Notebook: a nanobody against PTS sugar transporter subunit IIB

The target was PTS sugar transporter subunit IIB from Bacillaceae, possibly one domain of the full protein. The binder was a nanobody of 122 residues. Both chains are numbered sequentially from their first residue. Everything below, structures and binding outcomes alike, was computed from models of the two proteins together; none of it was measured.

Target sequence: MKILLCCAAGMSTSIIVKKMQASAESQGKQYMIKAVDQGKAEDDIKDCDVVLLGPQIRFSLPRFQELGKQYNVPVEVINQMHYGMCNGEAILQHAESMVSKA
Starting nanobody sequence: QVQLVETGGGLVQAGGSLRLSCAASGNIFSISNMGWYRQAPGKQRELVAAILISGEADYADSVQGRFTISRDNAKNAVYLQMNSLTPEDTAVYFCNALRIYPGDPDRFYDYWGQGTQVTVSS

Here is the predicted structure of the unmutated complex.
């Protein structure tokens, strides 16, 4: 599974990616987890399975959902407390639930 | 070395209240995002309440309106007030401190307590 995180610049997104990767590895799962700035996300969305937006860019959700529809890629916003606590396990579970719905 | 210790757990009847406390051996609460997690038997650990360095607090939907997280930097303590408890709130509750460095996005420290048991009887 390929997971794209789209966050605002200056956020500690690398912490979230590291914790999500650690959770996947502890479960024996090999996921590709990549974080990009929102301005670069359009090139990457076509090659991923799900997109998660940081809560600070929630205002961009409608735009990213329209783009995601073009590639059949679900887009949702990360829960604010999971983001603030860098809860990689919960964010990974969120991403997995998005694929299961499809 | 920072150590977190949870207290205030125990047995309570449904509809009752408990107040959990988390104390630290170091002065880290003013510089950390703080969370309360819980883990019921056979379930994954879940974050139920968080209070950020900014003072902003947020809650899981399942506890919204019933639980209140607060921070007292003078006492170096974080609290979870749990009201209107139900048997579904039965779990081990863990305090967590996440310290991040804004100038270094790869550096963080993650401190956990040993947990305190909360049991809500029907």
């Amino acid at each position: 599974m390929k997971i794209l995180l789209c966050c605002a610049a200056g956020m500690s997104t690398s912490i979230i990616v590291k914790k999500m990767q650690a959770s996947a590895e502890s479960q024996g799962k090999q996921y590709m987890i990549k974080a990009v700035d929102q301005g670069k996300a359009e090139d990457d969305i076509k090659d991923c399975d799900v997109v998660l937006l940081g809560p600070q860019i929630r205002f961009s959700l409608p735009r990213f959902q329209e783009l995601g529809k073009q590639y059949n890629v679900p887009v949702e916003v990360i829960n604010q407390m999971h983001y603030g606590m860098c809860n990689g396990e919960a964010i990974l579970q969120h991403a997995e639930s998005m694929v299961s719905k499809a | 070395q920072v150590q977190l210790v949870e207290t205030g757990g125990g047995l309570v009847q449904a509809g009752g209240s408990l107040r959990l406390s988390c104390a630290a051996s170091g002065n880290i609460f003013s510089i950390s995002n703080m969370g309360w997690y819980r883990q019921a038997p056979g379930k994954q650990r879940e974050l139920v309440a968080a209070i950020l360095i900014s003072g902003e607090a947020d809650y899981a939907d399942s506890v919204q309106g019933r639980f209140t997280i607060s921070r007292d930097n003078a006492k170096n303590a974080v609290y979870l007030q749990m009201n209107s408890l139900t048997p579904e709130d039965t779990a081990v509750y863990f305090c967590n401190a996440l310290r991040i460095y804004p100038g270094d996005p790869d550096r963080f420290y993650d401190y956990w307590g040993q947990g305190t048991q909360v049991t809500v009887s029907s």

In the starting model, all three CDR loops and part of the framework met the target. In CDR1, binder N33 hydrogen-bonded to the backbone of target G84. In the framework, Q44 hydrogen-bonded to Q93, R45 formed a salt bridge with E89, and L47 lay against M81, H82 and M85. In CDR2, A50 sat on M81 and M85, L52 on G84, and E56 hydrogen-bonded to Q80. In CDR3, L98 covered M85 and C86, I100 met I15, and F108 met I15 and K19. The backbone of P105 hydrogen-bonded to S14, while D106 and D110 formed salt bridges with K18 and K19. Each round below was built on the best design so far, which was replaced only when a new design was predicted to do better.

Round 1 was N33V/Y59L/D110W, in CDR1, CDR2 and CDR3. When these were applied, contact with the target was predicted to weaken severely, and the best design so far stayed the start. N33 had held the G84 backbone, Y59 had only grazed M81, and D110 had paired with K19. The model found no reliable placement for the variant, so its new contacts can't be read. Valine can't replace asparagine's hydrogen bond and tryptophan can't replace aspartate's charge, but the round doesn't separate the three substitutions.

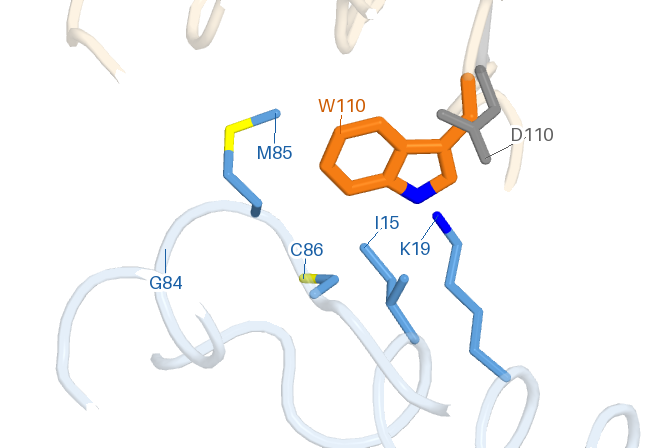
D110W, with the old side chain gray, the new one orange and target residues I15, K19, G84, M85 and C86 blue, laid onto the earlier design's pose. Throughout, dashed lines are the polar contacts of just the one model drawn; the description keeps to bonds found in a majority of the models.

Round 2 was P102R, in CDR3. Once it was made, the modelled interaction with the target was preserved about as in the best design so far, which was kept. Neither the proline nor the arginine had a lasting contact with the target. The one change was elsewhere, where L47 lost its contact with H82. A position that touches nothing probably has little to lose.

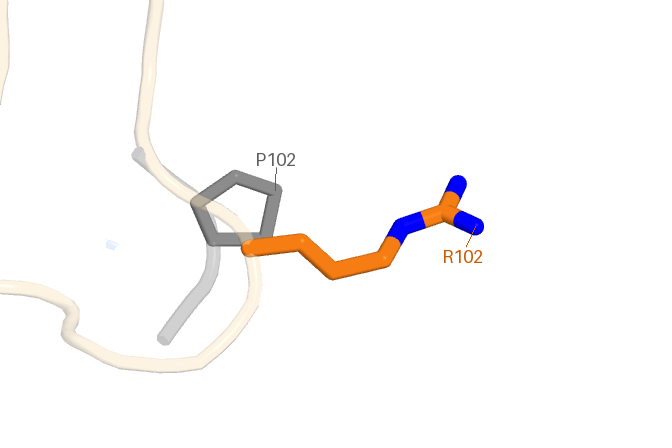
P102R, with no target residue close enough to be drawn.

Round 3 was N33Q/P105Q/D106Q, one substitution in CDR1 and two in CDR3. Judged against the best design so far, it conferred far weaker predicted binding and was dropped. The original residues had bonded to the G84 backbone, to S14 and to K18, in that order. No trustworthy pose came back for the variant. Glutamine has no charge with which to pair with K18, which may be part of the loss, though the three changes can't be told apart.

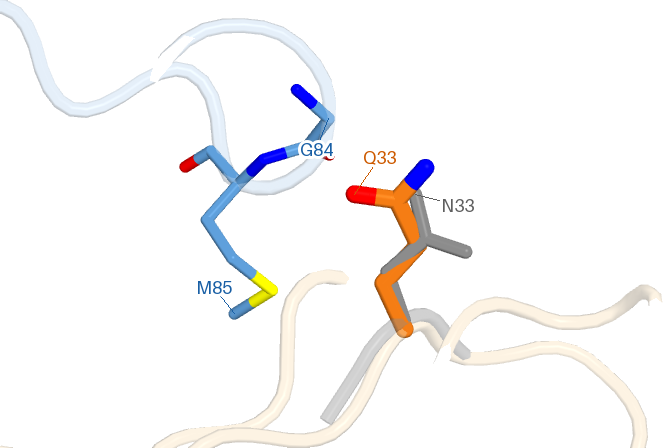
N33Q near target residues G84 and M85, laid onto the earlier design's pose.

Round 4 was D106E, in CDR3. Applied to this binder, it was predicted to be roughly neutral for binding the target, and the start remained the best design so far. The glutamate kept the salt bridge with K18, while the neighboring P105 lost its backbone hydrogen bond to S14. Keeping the negative charge opposite a lysine probably mattered more than the added length.

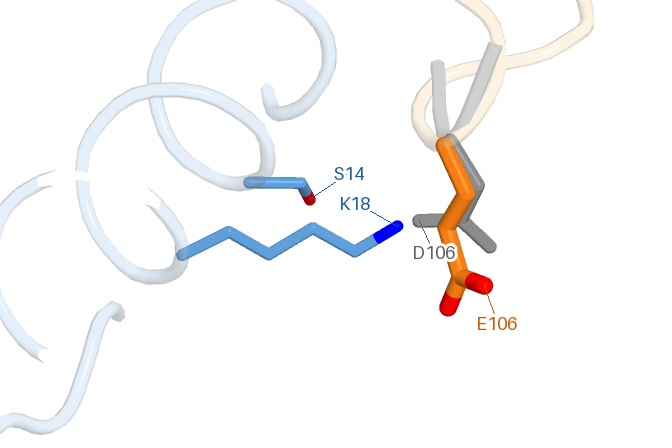
D106E near target residues S14 and K18.

Round 5 was A50F, in CDR2. When it was applied, contact with the target was expected to weaken greatly, and the design was not carried forward. The small alanine had rested on M81 and M85. With phenylalanine, the model gave no dependable pose. The likely reason is size: the ring is much bulkier than the methyl group it replaced, at a spot already close to the target.

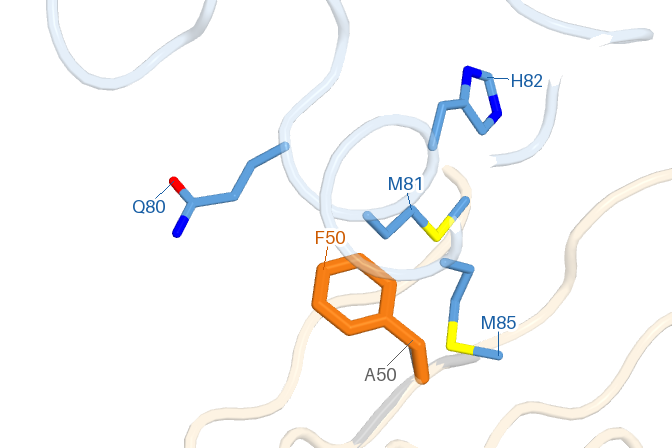
A50F near target residues Q80, M81, H82 and M85, laid onto the earlier design's pose.

Round 6 was E56S, in CDR2. Once it was made, the predicted interaction with the target was strengthened, and this became the best design so far. The listed contacts don't explain the gain. E56 had hydrogen-bonded to Q80, whereas the shorter serine only brushed it, and the P105 backbone bond to S14 was lost as well.

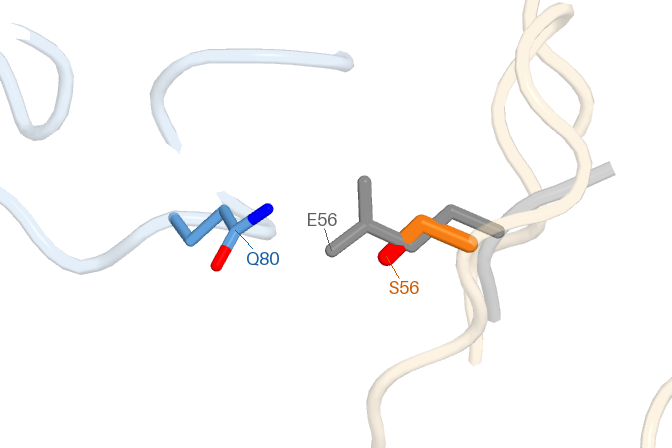
E56S near target residue Q80.

Round 7 was D58F, also in CDR2. Judged against the best design so far, it conferred improved predicted binding and was carried forward. The aspartate had lain against M81; the phenylalanine covered both Q80 and M81. A large nonpolar ring probably suits a methionine better than a charged carboxylate does.

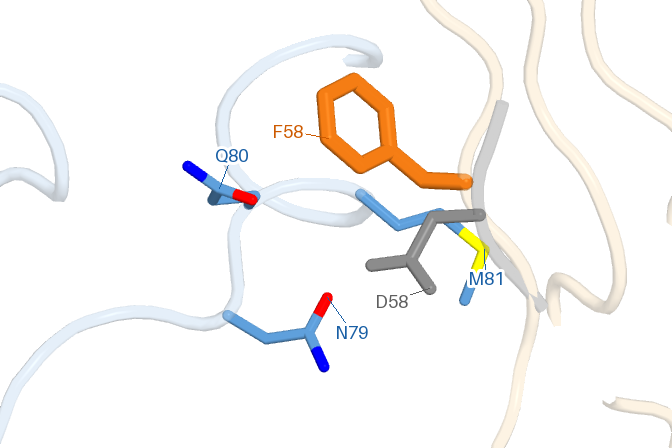
D58F near target residues N79, Q80 and M81.

Round 8 was Y101F/D106K/D110S, all in CDR3. Applied to this binder, the set was predicted to be detrimental to binding the target, and it was set aside. Y101 lost a marginal touch on M11. D106 gave up its salt bridge with K18, leaving a lysine only grazing that residue, and D110 gave up its salt bridge with K19 for a serine with no lasting contact. Removing two negative charges opposite two lysines, and adding a positive one, probably hurt, though no single change can be blamed.

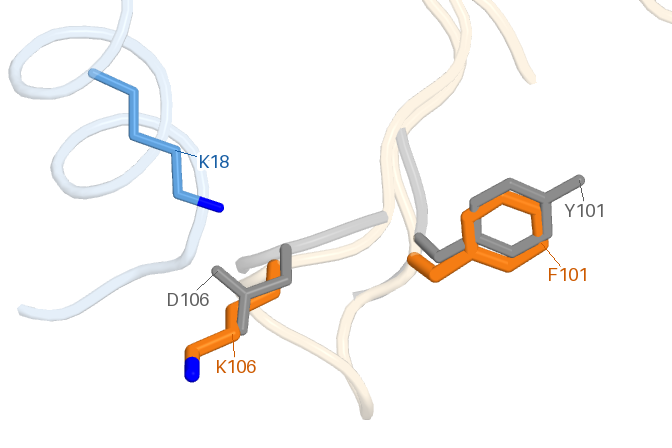
D106K and Y101F near target residue K18.

Round 9 was F58R/L98F/P102A, one substitution in CDR2 and two in CDR3. When these were applied, contact with the target was predicted to weaken severely, and the best design so far stayed in place. Yet the contacts looked healthy. R58 still lay on M81 and added a hydrogen bond to Q80, F98 kept M85 and C86, and A102 lost only a slight touch on M11. N96 and I100 even gained contacts, with M85 and S12. Nothing in this list accounts for the size of the drop.

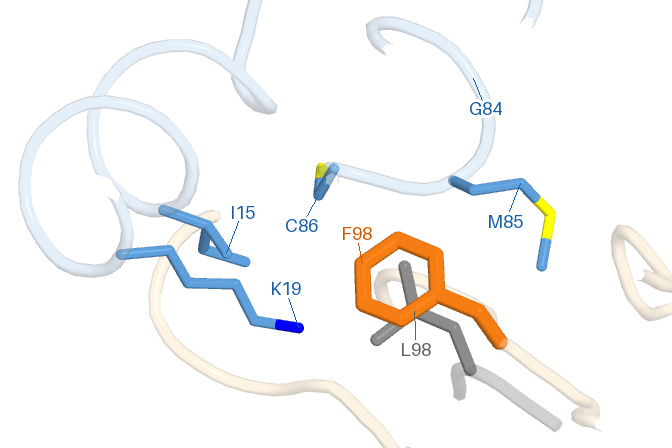
L98F near target residues I15, K19, G84, M85 and C86.

Round 10 was P102R again, now on the improved background. Once it was made, the modelled interaction with the target was preserved about as before, and the design was not adopted. Here the proline had grazed M11, and the arginine lost even that. So slight a contact was probably worth little.

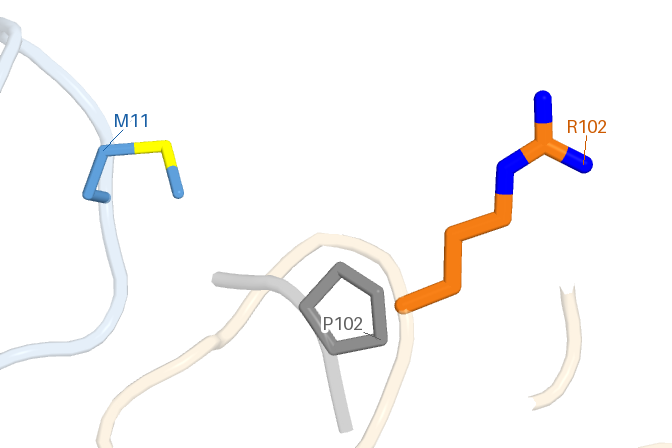
P102R near target residue M11.

Round 11 was N96F/D106G/D110V, all in CDR3. Judged against the best design so far, it conferred far weaker predicted binding and was rejected. N96 had only skimmed M85, while D106 and D110 had held K18 and K19. The variant had no dependable pose. Neither glycine nor valine can form a salt bridge, a plausible part of the failure, but the effect of N96F was not isolated.

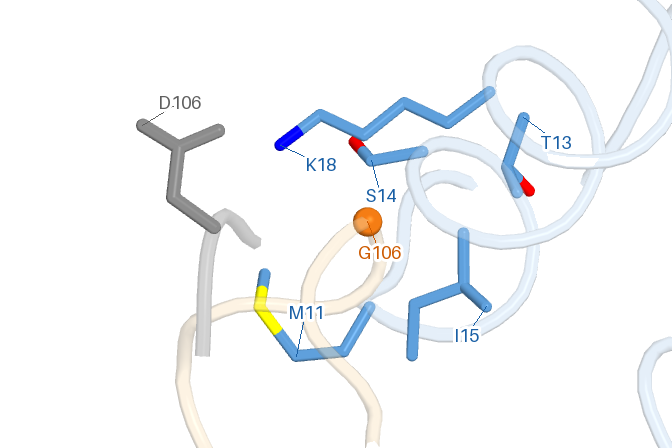
D106G near target residues M11, T13, S14, I15 and K18, laid onto the earlier design's pose.

Round 12 was N96W, in CDR3. Applied to this binder, it was predicted to be detrimental to binding the target, and it was left out. The tryptophan made more contact than the asparagine had, settling on M85 and N87, and R45 regained a salt bridge with E89. L47 lost H82. The contacts gained outnumbered those lost, so the list doesn't explain the result.

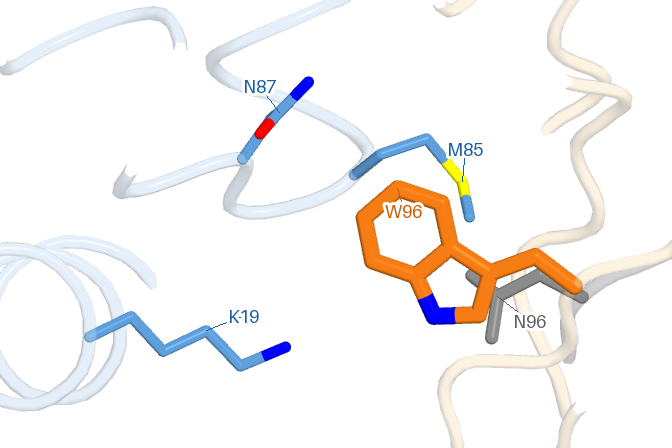
N96W near target residues K19, M85 and N87.

Round 13 was I100V, in CDR3. When it was applied, contact with the target was expected to persist about unchanged, and the best design so far was kept. The isoleucine had met I15; the valine met I15 and M11. The two side chains are both branched and nonpolar, which probably explains the small effect.

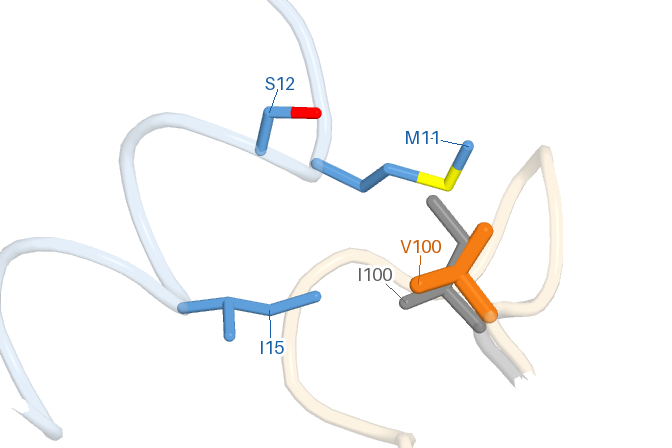
I100V near target residues M11, S12 and I15.

Round 14 was A50S/D106H/F108M, one substitution in CDR2 and two in CDR3. Once these were made, the predicted interaction with the target was undermined, and the design was discarded. S50 kept the alanine's contact with M85. H106 lost the salt bridge with K18, only skimming K18 and S14, and M108 kept I15 but lost K19. The missing charge at 106 may have contributed, but the three were not tested apart.

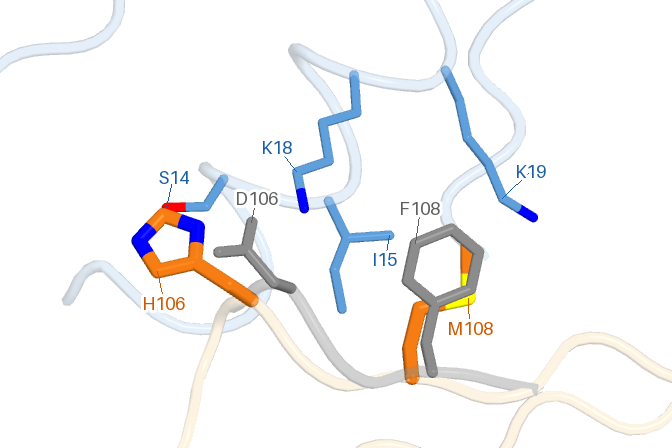
F108M and D106H near target residues S14, I15, K18 and K19.

Round 15 was I100M/D104P/F108Y, all in CDR3. Judged against the best design so far, it conferred improved predicted binding and was carried forward. M100 reached M11 as well as I15, and Y108 kept the phenylalanine's contacts with I15 and K19. P104 lost a faint touch on M11. The unchanged D106 traded its salt bridge with K18 for contact with M11 and a hydrogen bond to S14. The longer, flexible methionine may have helped by covering more nonpolar surface, but the gain belongs to the trio.

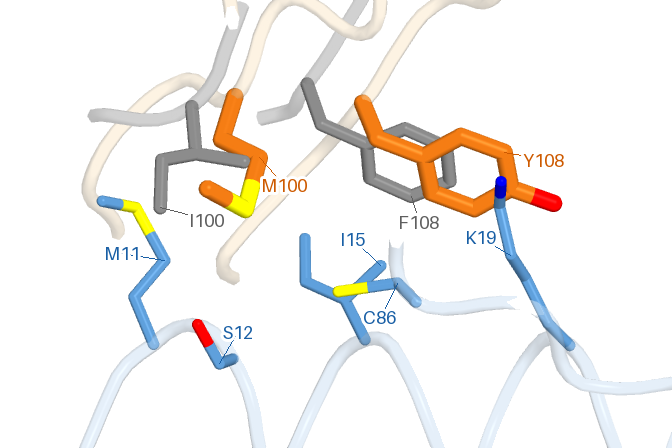
I100M and F108Y near target residues M11, S12, I15, K19 and C86.

Round 16 was Y101L, in CDR3. Applied to this binder, it was predicted to be about neutral for binding the target, and it was not adopted. Tyrosine and leucine alike made only a glancing contact with M11, so there was probably little at stake.

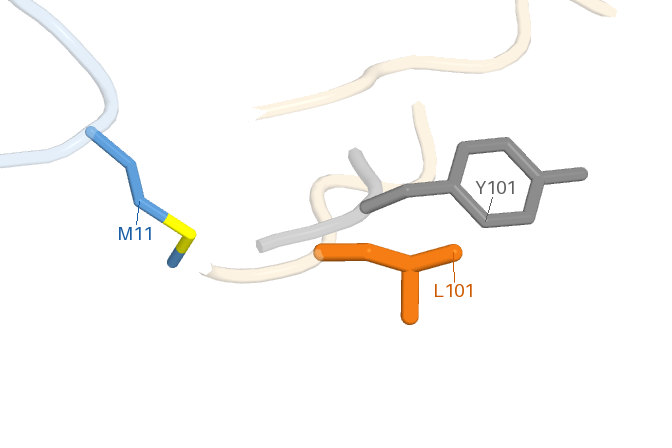
Y101L near target residue M11.

Round 17 was N33V, in CDR1, this time alone. When it was applied, contact with the target was predicted to weaken severely, and the best design so far stood. N33 had hydrogen-bonded to the G84 backbone, and the valine variant had no reliable pose. Valine's side chain can't form a hydrogen bond, which is the likeliest reason. This single change was enough to cause a large predicted loss.

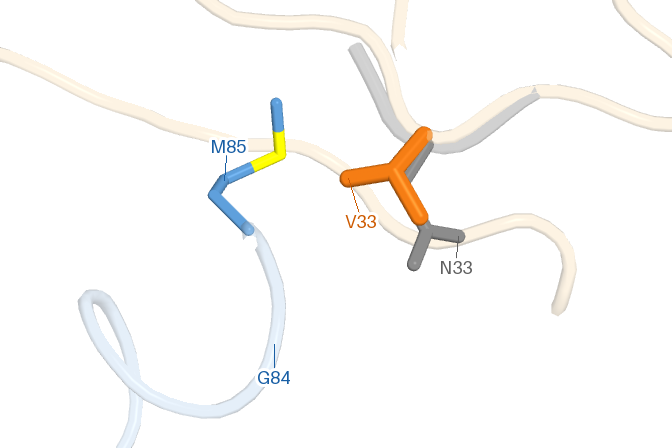
N33V near target residues G84 and M85, laid onto the earlier design's pose.

Round 18 was D106H/Y108I/D110Y, all in CDR3. Once these were made, the predicted interaction with the target was badly undermined, and the design was dropped. D106 had touched M11, hydrogen-bonded to S14 and held K18 through its backbone; H106 kept M11 and added I15, but lost both bonds. I108 kept I15 and lost K19. Y110 gave up the salt bridge with K19, though it still lay on K19 and hydrogen-bonded to the backbone of M85 and C86. M100 also lost I15. Losing both acids beside the lysines probably cost more than the new contacts repaid, with the shares unknown.

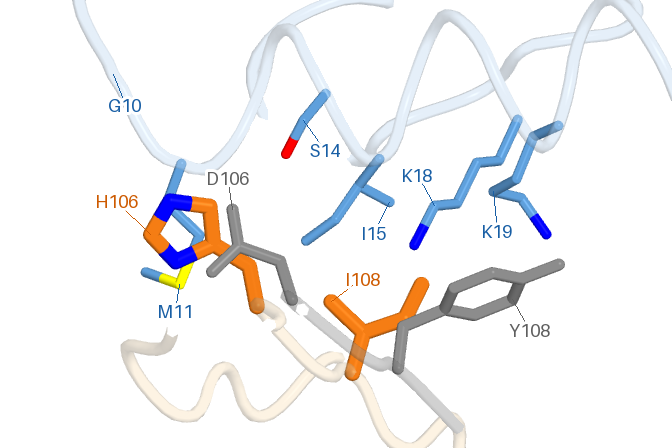
D106H and Y108I near target residues G10, M11, S14, I15, K18 and K19.

Round 19 was F58I/Y59F/P105A, two substitutions in CDR2 and one in CDR3. Judged against the best design so far, it conferred diminished predicted binding and was not kept. The contacts were the same before and after: position 58 on Q80 and M81, position 59 grazing M81, position 105 grazing K18. They therefore don't explain the loss, and the three changes were not separated.

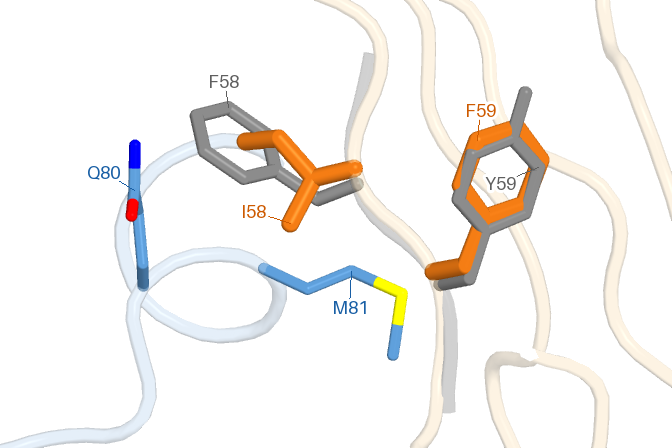
F58I and Y59F near target residues Q80 and M81.

The overall best was therefore the design from round 15, which carried E56S/D58F/I100M/D104P/F108Y relative to the start and was predicted to bind far better than it.

Final nanobody sequence: QVQLVETGGGLVQAGGSLRLSCAASGNIFSISNMGWYRQAPGKQRELVAAILISGSAFYADSVQGRFTISRDNAKNAVYLQMNSLTPEDTAVYFCNALRMYPGPPDRYYDYWGQGTQVTVSS

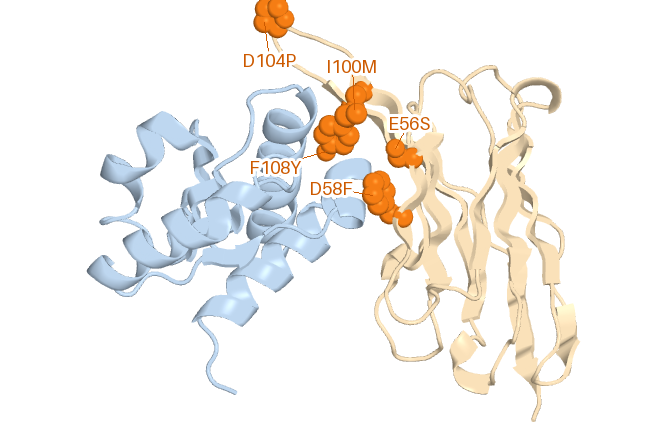
The whole final complex, with the target pale blue, the binder pale orange and the side chains that differ from the start shown as orange spheres.

Taken together, the predictions favor a binder that meets a nonpolar surface (M11, I15, M81, M85) bordered by two lysines (K18, K19). Position 33 wants asparagine, bonded to the G84 backbone; valine alone was enough for a large predicted loss. Position 50 wants something small, since phenylalanine alone was just as costly. Position 58 favors phenylalanine over aspartate, on Q80 and M81; arginine and isoleucine appeared there only in losing groups. Position 56 did better with a short serine than with glutamate, for reasons the contacts don't show.

In CDR3, position 106 favors an acid. Glutamate did about as well as aspartate in the starting design, while every uncharged or basic replacement came in a losing group. Position 110 also favors aspartate opposite K19, though it was never tested alone. Position 100 takes nonpolar side chains, with valine about equal to isoleucine and methionine part of a winning trio. Position 108 seems to prefer an aromatic ring, as methionine and isoleucine appeared only in losing groups. Positions 101 and 102 tolerated single changes and offer little leverage. Tryptophan at 96 is best avoided, even though it added contacts, a reminder that more contact did not always mean better predicted binding.